The starting design is a 94-residue helical minibinder that lays its second and third helices against its target, a bacterial molybdopterin dinucleotide-binding domain-containing protein. All structures and outcomes here come from computation, and none has been measured.

Target sequence: MTISDLRPGLMVSQYIATRSGDAERGPLIRVHPSEARKRLVEDGELVWVYTPRRHELAVLVVDDSVSPGTVVARDIAGVAPTEIIRVVKHDFDAGRSTKNLG

Starting binder sequence: SNSKYENLSPKDREIFDRLVEELRSKGLSRRFLLALGRRLAYSYRKGKKKAKSKEEALRLISDDIELIREQFKKNGASEERFEEFIKIFIKEVQ

The two are predicted to dock like this:
Amino acid sequence: MTISDLRPGLMVSQYIATRSGDAERGPLIRVHPSEARKRLVEDGELVWVYTPRRHELAVLVVDDSVSPGTVVARDIAGVAPTEIIRVVKHDFDAGRSTKNLG
Amino acid sequence: SNSKYENLSPKDREIFDRLVEELRSKGLSRRFLLALGRRLAYSYRKGKKKAKSKEEALRLISDDIELIREQFKKNGASEERFEEFIKIFIKEVQ
Repeated sequence: MTISDLRPGLMVSQYIATRSGDAERGPLIRVHPSEARKRLVEDGELVWVYTPRRHELAVLVVDDSVSPGTVVARDIAGVAPTEIIRVVKHDFDAGRSTKNLG
Repeated sequence: SNSKYENLSPKDREIFDRLVEELRSKGLSRRFLLALGRRLAYSYRKGKKKAKSKEEALRLISDDIELIREQFKKNGASEERFEEFIKIFIKEVQ
């Protein structure tokens, strides 16, 4: 158990709202490899993106061109440029239901 | 080697590619769909190791299935497309 659970968020440097005609759409964030590594998330994995009022599921993509401490977000409700968000590895915890094996 | 996508049978890969073609305009990209499917398959495999029955294994991943269903619904994808998607990654559901 560490204080890393309170680590600083990422500042949204750009927000991309796609349209129905765009070739690729859907909730995604781009972060520097170091930021993904700090959060134990690999390229292409799912993350929870927390804003002040809600959280949304998105795929994390590693991108060297994104400055450490920042994030480029696409199609994520509640995310706006200049805001600080938190990014947490999504864990489909199949083990949670073992308590019902009695 | 490569992603779990390349481990899909030729038939399942064809179905997945068709789903991607139909769903990307609705905001469900290939990358997002693959991430969802990969996590679902992983969760099911882990659940099967813990479960005493198929019914229990499916119950263990029901929250994951519902999460994916909500993503499809939120983006206007049909229940039929969602069911096709689940079957690609959870072949032993039936």

From binder helix 2, Phe32, Ala35, Leu36 and Arg39 gather around Leu46 on a target strand. From helix 3, Leu67 rests on target Trp48, Leu57 and His90. Binder Ser25 and Ser29 meet the target loop around Arg25, and salt bridges join binder Arg31, Arg39, Asp63 and Lys74 to target Glu24, Asp91, Arg96 and Glu56, respectively. Each variant is compared with the baseline, the best design up to that point, and every substitution is in the binder.

## Variant 1: L67F/K74R

Swapping in L67F/K74R is predicted to give a much weaker binder. In the baseline, Leu67 fits against target Trp48, Leu57 and His90, and Lys74 pairs with target Glu56. The variant cannot be placed reliably, so it has no new contacts to inspect. Because arginine keeps the charge, I suspect the bulkier phenylalanine, but the pair does not separate them.

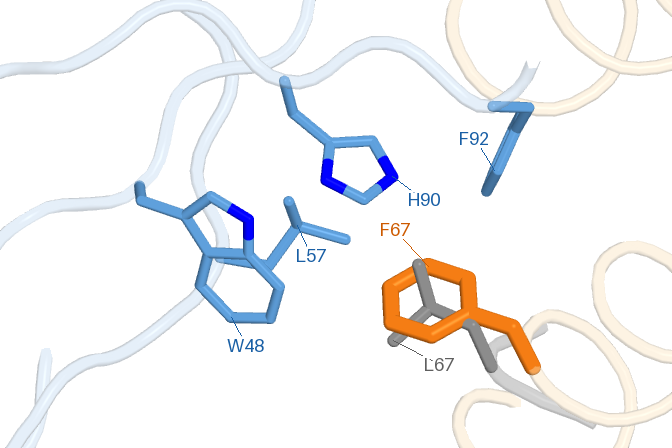
L67F, with the old side chain in gray, the new one in orange, and target Trp48, Leu57, His90 and Phe92 in blue. Throughout, dashed lines are the polar contacts of just the one model drawn; the text goes by what most predictions agree on, which may be fewer bonds.

## Variant 2: R39N

In terms of predicted binding, R39N is neither a gain nor a loss, and the baseline stands. On helix 2, asparagine still touches target Leu46 and Phe92 but gives up arginine's salt bridge to Asp91. Nearby, binder Leu40 picks up target Phe92 while binder Leu36 leaves target Leu46. Either the bridge contributes little or the repacking makes up for it.

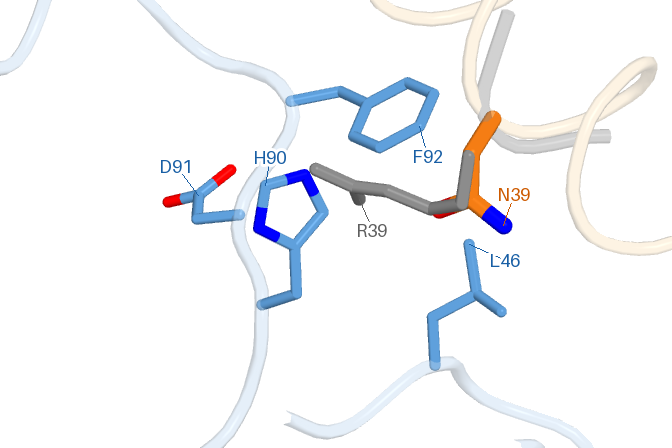
R39N beside target Leu46, His90, Asp91 and Phe92.

## Variant 3: S25W/Q71F

The computed verdict on S25W/Q71F is sharply reduced binding. Ser25 in helix 1 had a backbone hydrogen bond to target Arg25, and Gln71 in helix 3 lay against target Leu57. With two large aromatics in their place, no dependable binding mode emerges. Either ring might crowd its site, and neither is kept.

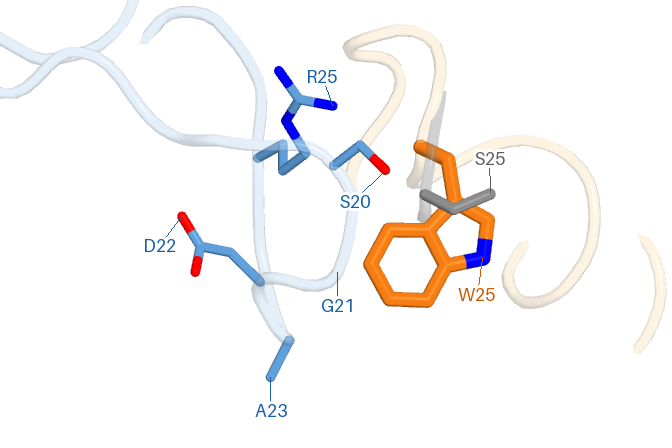
S25W beside target Ser20, Gly21, Asp22, Ala23 and Arg25.

## Variant 4: D63K/Q71L

The D63K/Q71L variant is expected to bind worse, and is dropped. In helix 3, lysine reverses the charge that paired with target Arg96, and leucine replaces the amide side chain next to target Leu57. Charge repulsion is plausible, but the variant's placement is uncertain and the leucine could equally be responsible.

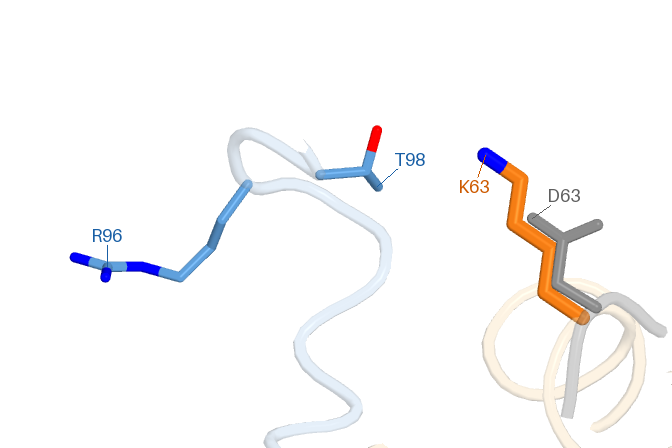
D63K with target Arg96 and Thr98.

## Variant 5: R39N/L67N

The model says R39N/L67N greatly weakens the interface, and it finds no convincing way to seat the binder. R39N alone was neutral, which points to L67N, at least in this combination. A short polar amide is probably a poor replacement for leucine against the hydrophobic faces of target Trp48 and Leu57.

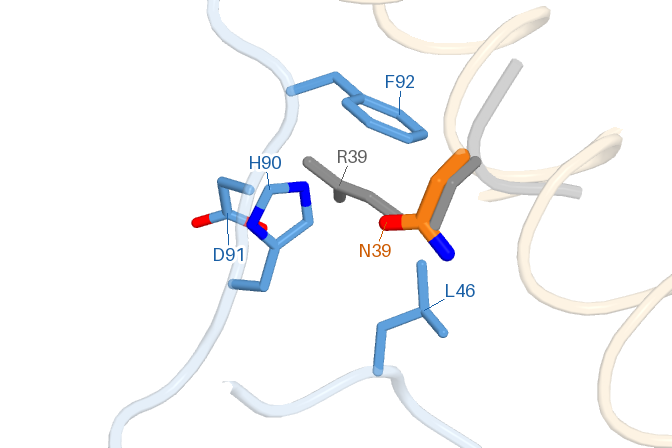
R39N with target Leu46, His90, Asp91 and Phe92.

## Variant 6: D63E

Swapping in D63E leaves predicted binding about where it was, so aspartate stays. The longer glutamate keeps the charge but loses the salt bridge to target Arg96, only grazing that residue and Ser97. Meanwhile, binder Arg39 gains hydrogen bonds to target His90. These may compensate, or the bridge may simply matter little.

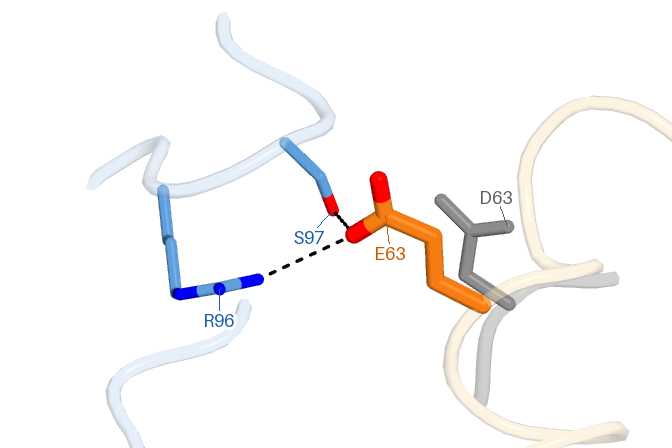
D63E near target Arg96 and Ser97.

## Variant 7: L36E/K50R

For modelled binding, L36E/K50R is a large step backward. In helix 2, Leu36 had covered target Leu46, whereas Lys50 only brushed target Gly95. The variant yields no trustworthy complex. Placing a carboxylate against a hydrophobic surface seems a likelier cause than exchanging one peripheral positive charge for another, though neither is tested alone.

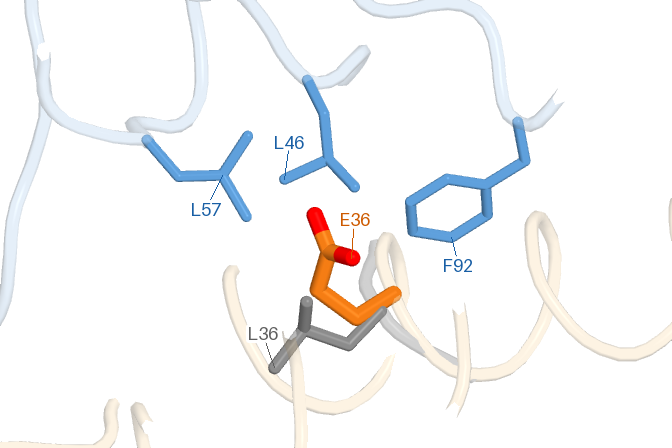
L36E, with the variant laid onto the earlier design's pose, beside target Leu46, Leu57 and Phe92.

## Variant 8: R24D/S25Q

The verdict on R24D/S25Q is improved predicted binding, and it becomes the baseline. In helix 1, Gln25 keeps the backbone hydrogen bond to target Arg25 and adds a bond to the backbone of target Gly21. Asp24 skims target residues 22 to 25, much as arginine skimmed Ala23 and Arg25. Further off, binder Arg38 bonds to the backbone of target Gly44, and binder Lys46 pairs with target Asp93.

Glutamine has the reach and the amide to engage exposed loop backbone, and aspartate may be more comfortable than arginine near target Arg25. The credit belongs to the pair.

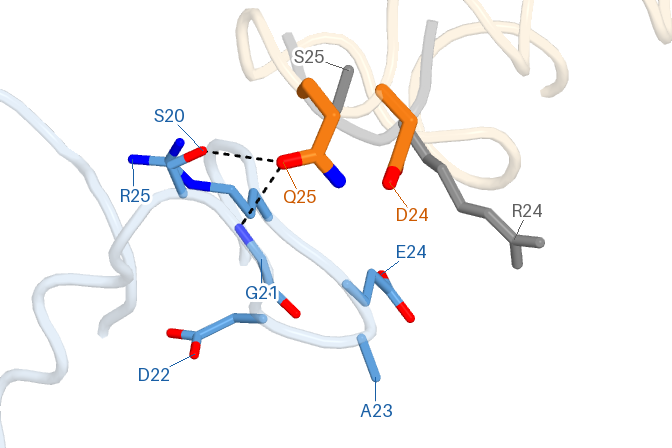
R24D/S25Q along the target loop from Ser20 to Arg25.

## Variant 9: N75R

According to the model, N75R greatly strengthens the interface, and it joins R24D/S25Q in the baseline. Asn75 in helix 3 had no consistent partner, whereas arginine reaches target Pro27 and lies against it. The bond from binder Arg38 to target Gly44 disappears. No new salt bridge shows up, so I read the gain as a long side chain extending the packing onto the proline ring, although that is a modest visible change for so large an effect.

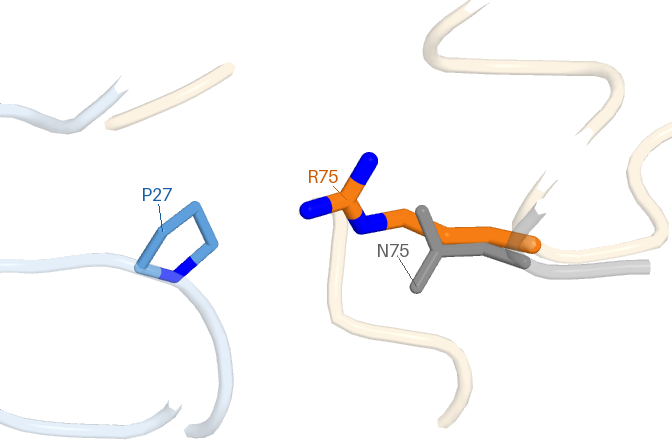
N75R with target Pro27.

## Variant 10: D64I/L67F

The D64I/L67F variant is predicted to bind far worse. In helix 3, Ile64 touches target Phe92 as aspartate did, and Phe67 keeps target Trp48 and Leu57 while adding Phe92. But the whole binder shifts: its Arg75 comes off target Pro27 and its Arg31 off target Leu28. Accommodating extra bulk here may cost contacts elsewhere. L67F has now appeared in two poor variants, each time with a companion substitution.

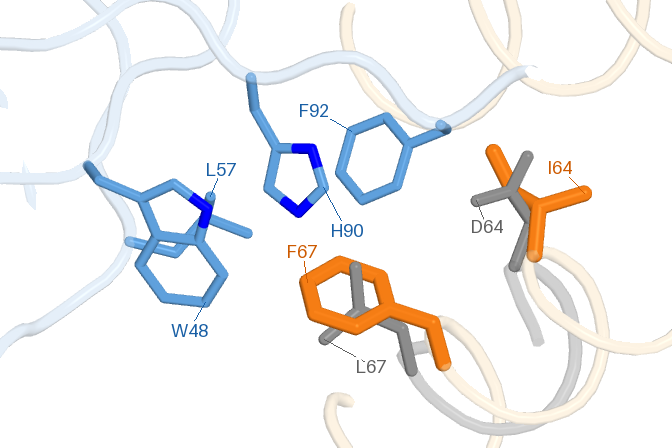
D64I/L67F with target Trp48, Leu57, His90 and Phe92.

## Variant 11: A35V

Introducing A35V is expected to leave a much weaker binder. Alanine in helix 2 sat on target Leu46, and valine reaches Val59 as well. However, binder Arg31 loses target Val59, binder Gln25 loses a bond the baseline makes to the backbone of target Asp22, and binder Ser29 trades packing against target Glu24 for a bond to the Arg25 backbone. The branched side chain probably wedges into a close approach and disturbs its neighbours.

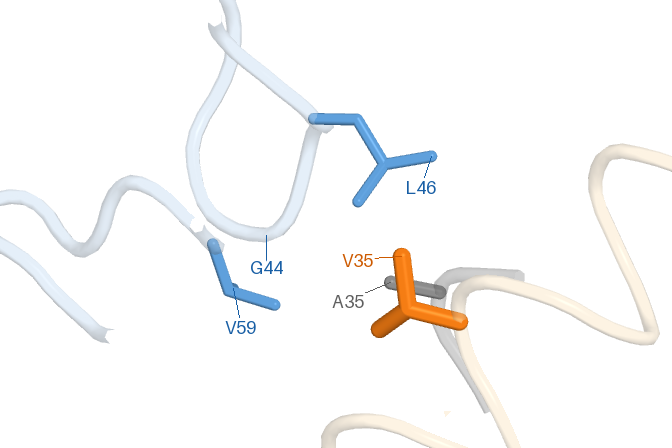
A35V beside target Gly44, Leu46 and Val59.

## Variant 12: F32M/A35E

In computed binding, F32M/A35E is a step back from the baseline. Binder Phe32 spanned target Pro27, Leu46, Leu57 and Val59; methionine keeps Pro27 and Val59 and adds Ala58, but lets go of both leucines. Binder Glu35 still touches target Leu46 but brings its charge next to target Glu45, and several surrounding contacts rearrange. Thinner hydrophobic cover and repulsion between the acids could both contribute.

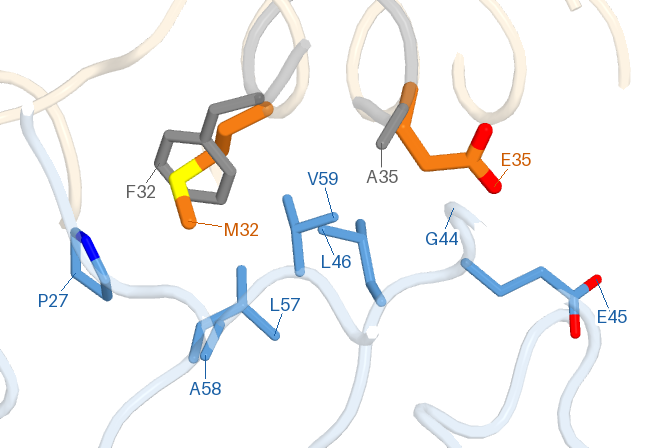
F32M/A35E with target Pro27, Glu45, Leu46, Leu57, Ala58 and Val59.

## Variant 13: K74M

The prediction for K74M is essentially unchanged binding, and lysine is retained. Methionine loses the salt bridge from helix 3 to target Glu56 and finds no lasting contact in return. That ion pair apparently adds little, as is common when water competes for both charges.

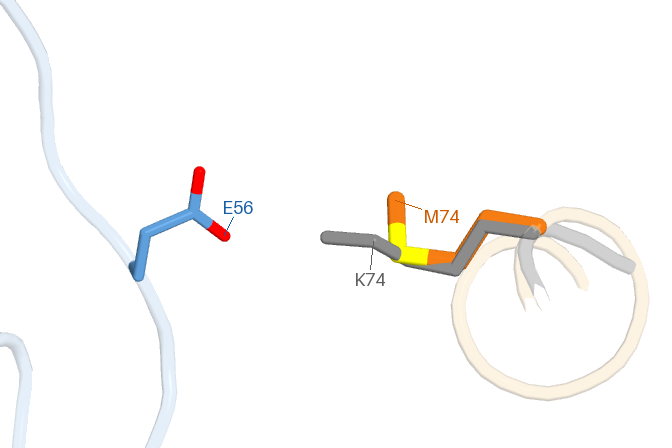
K74M near target Glu56.

## Variant 14: Q25S/Q71F

The Q25S/Q71F variant binds far worse in the prediction, with no well-defined position on the target. It removes the glutamine that bonded to the backbone of target Gly21 and Asp22, and puts a ring where Gln71 met target Leu57. Ser25 was compatible with a defined complex in the starting design, whereas both variants carrying Phe71 lack one. Suspicion therefore falls on Q71F, though it is not isolated.

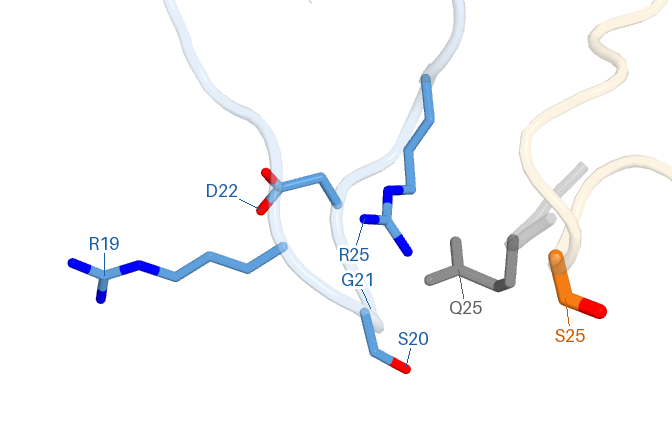
Q25S beside target Arg19, Ser20, Gly21, Asp22 and Arg25.

## Variant 15: R38L

The model says R38L leaves the interface intact, with no gain to carry forward. In this baseline, Arg38 on helix 2 makes only glancing contact with target Gly44, and leucine has no regular partner. The position seems to bear little of the load.

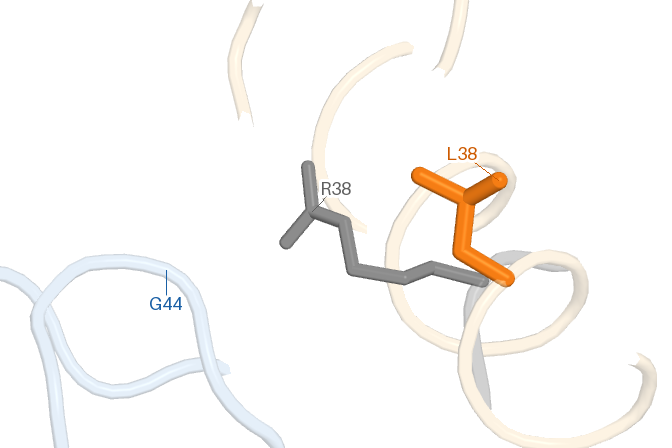
R38L near target Gly44.

## Variant 16: D63E/R75E

Swapping in D63E/R75E is predicted to weaken the binder. Glu63 now lies against target Arg96 and forms a salt bridge, where aspartate hardly reached it. But Glu75 loses arginine's contact with target Pro27, and binder Gln71 slips off target Leu57. Since D63E was neutral on an earlier baseline and Arg75 brought a large gain alone, losing the arginine is the likely cause.

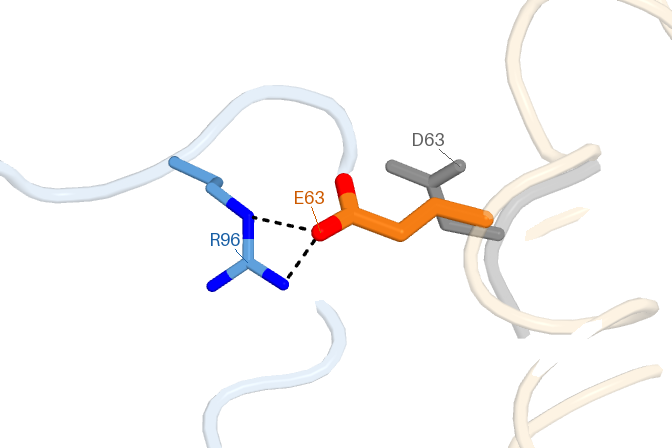
D63E with target Arg96.

## Variant 17: D63G

As far as predicted binding goes, D63G neither gains nor loses, and it is not adopted. Aspartate's faint contact with target Arg96 vanishes with the side chain. That even glycine, usually unfavourable in a helix, is tolerated suggests this baseline does not need an acid here.

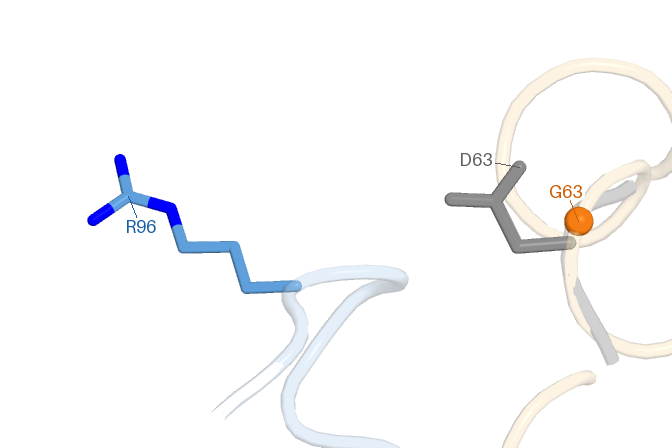
D63G near target Arg96.

## Variant 18: R31K/L60A

The modelled verdict on R31K/L60A is reduced binding. Arg31 in helix 2 paired with target Glu24 and lay across Leu28, Val59 and Val61, despite the nearby positive charge of target Arg30. Lysine keeps only Val61, and binder Phe32 exchanges target Val59 for Ala58. Leu60 in helix 3 scarcely reached target Arg96, and alanine has no stable contact. The loss probably reflects arginine's reach and flat guanidinium group, though L60A may contribute.

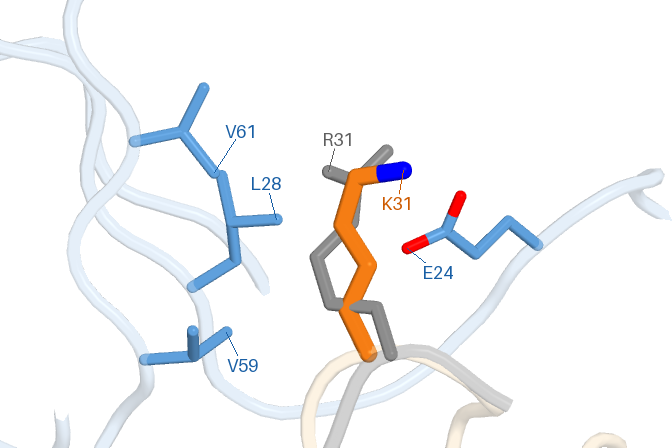
R31K with target Glu24, Leu28, Val59 and Val61.

## The resulting design

The best design is variant 9, which carries R24D/S25Q/N75R and is predicted to bind far better than the start, with a confidently modelled interface.

Final binder sequence: SNSKYENLSPKDREIFDRLVEELDQKGLSRRFLLALGRRLAYSYRKGKKKAKSKEEALRLISDDIELIREQFKKRGASEERFEEFIKIFIKEVQ

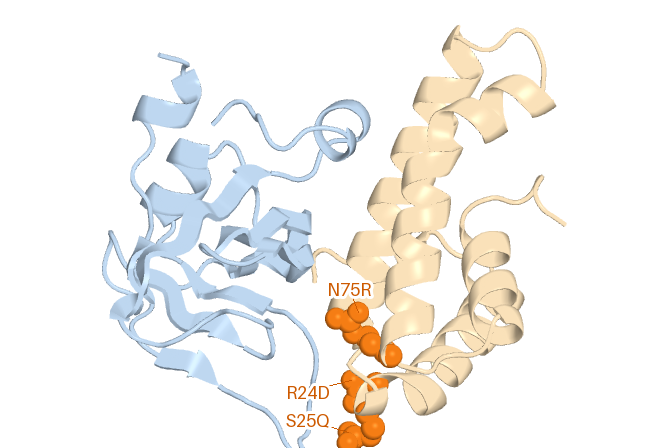
The whole final complex, with the target in pale blue, the binder in pale orange and the side chains of R24D/S25Q/N75R as orange spheres.

## What this target wants

The predictions favor a close hydrophobic fit over the target's strands. Binder Phe32 supplies a broad ring, Ala35 a small side chain and Leu36 a nonpolar one around target Leu46, while binder Leu67 and Gln71 cover target Leu57, with Leu67 also on Trp48. Around that core they favor long side chains: Arg75 against target Pro27, the clearest single gain; Arg31 between target Glu24 and the nearby hydrophobic residues; and Gln25, together with Asp24, at the target loop. Binder positions 38, 39, 63 and 74 each tolerate at least one substitution, and the salt bridges to target Asp91, Arg96 and Glu56 look individually dispensable.

The predictions argue against added bulk in the core, directly for valine at binder position 35 and, from paired substitutions only, for phenylalanine at 67 or 71. With the same caution, they disfavor acids at 35, 36 or 75 and a small polar residue at 67. An extra local contact does not appear to pay when it displaces the ones around it.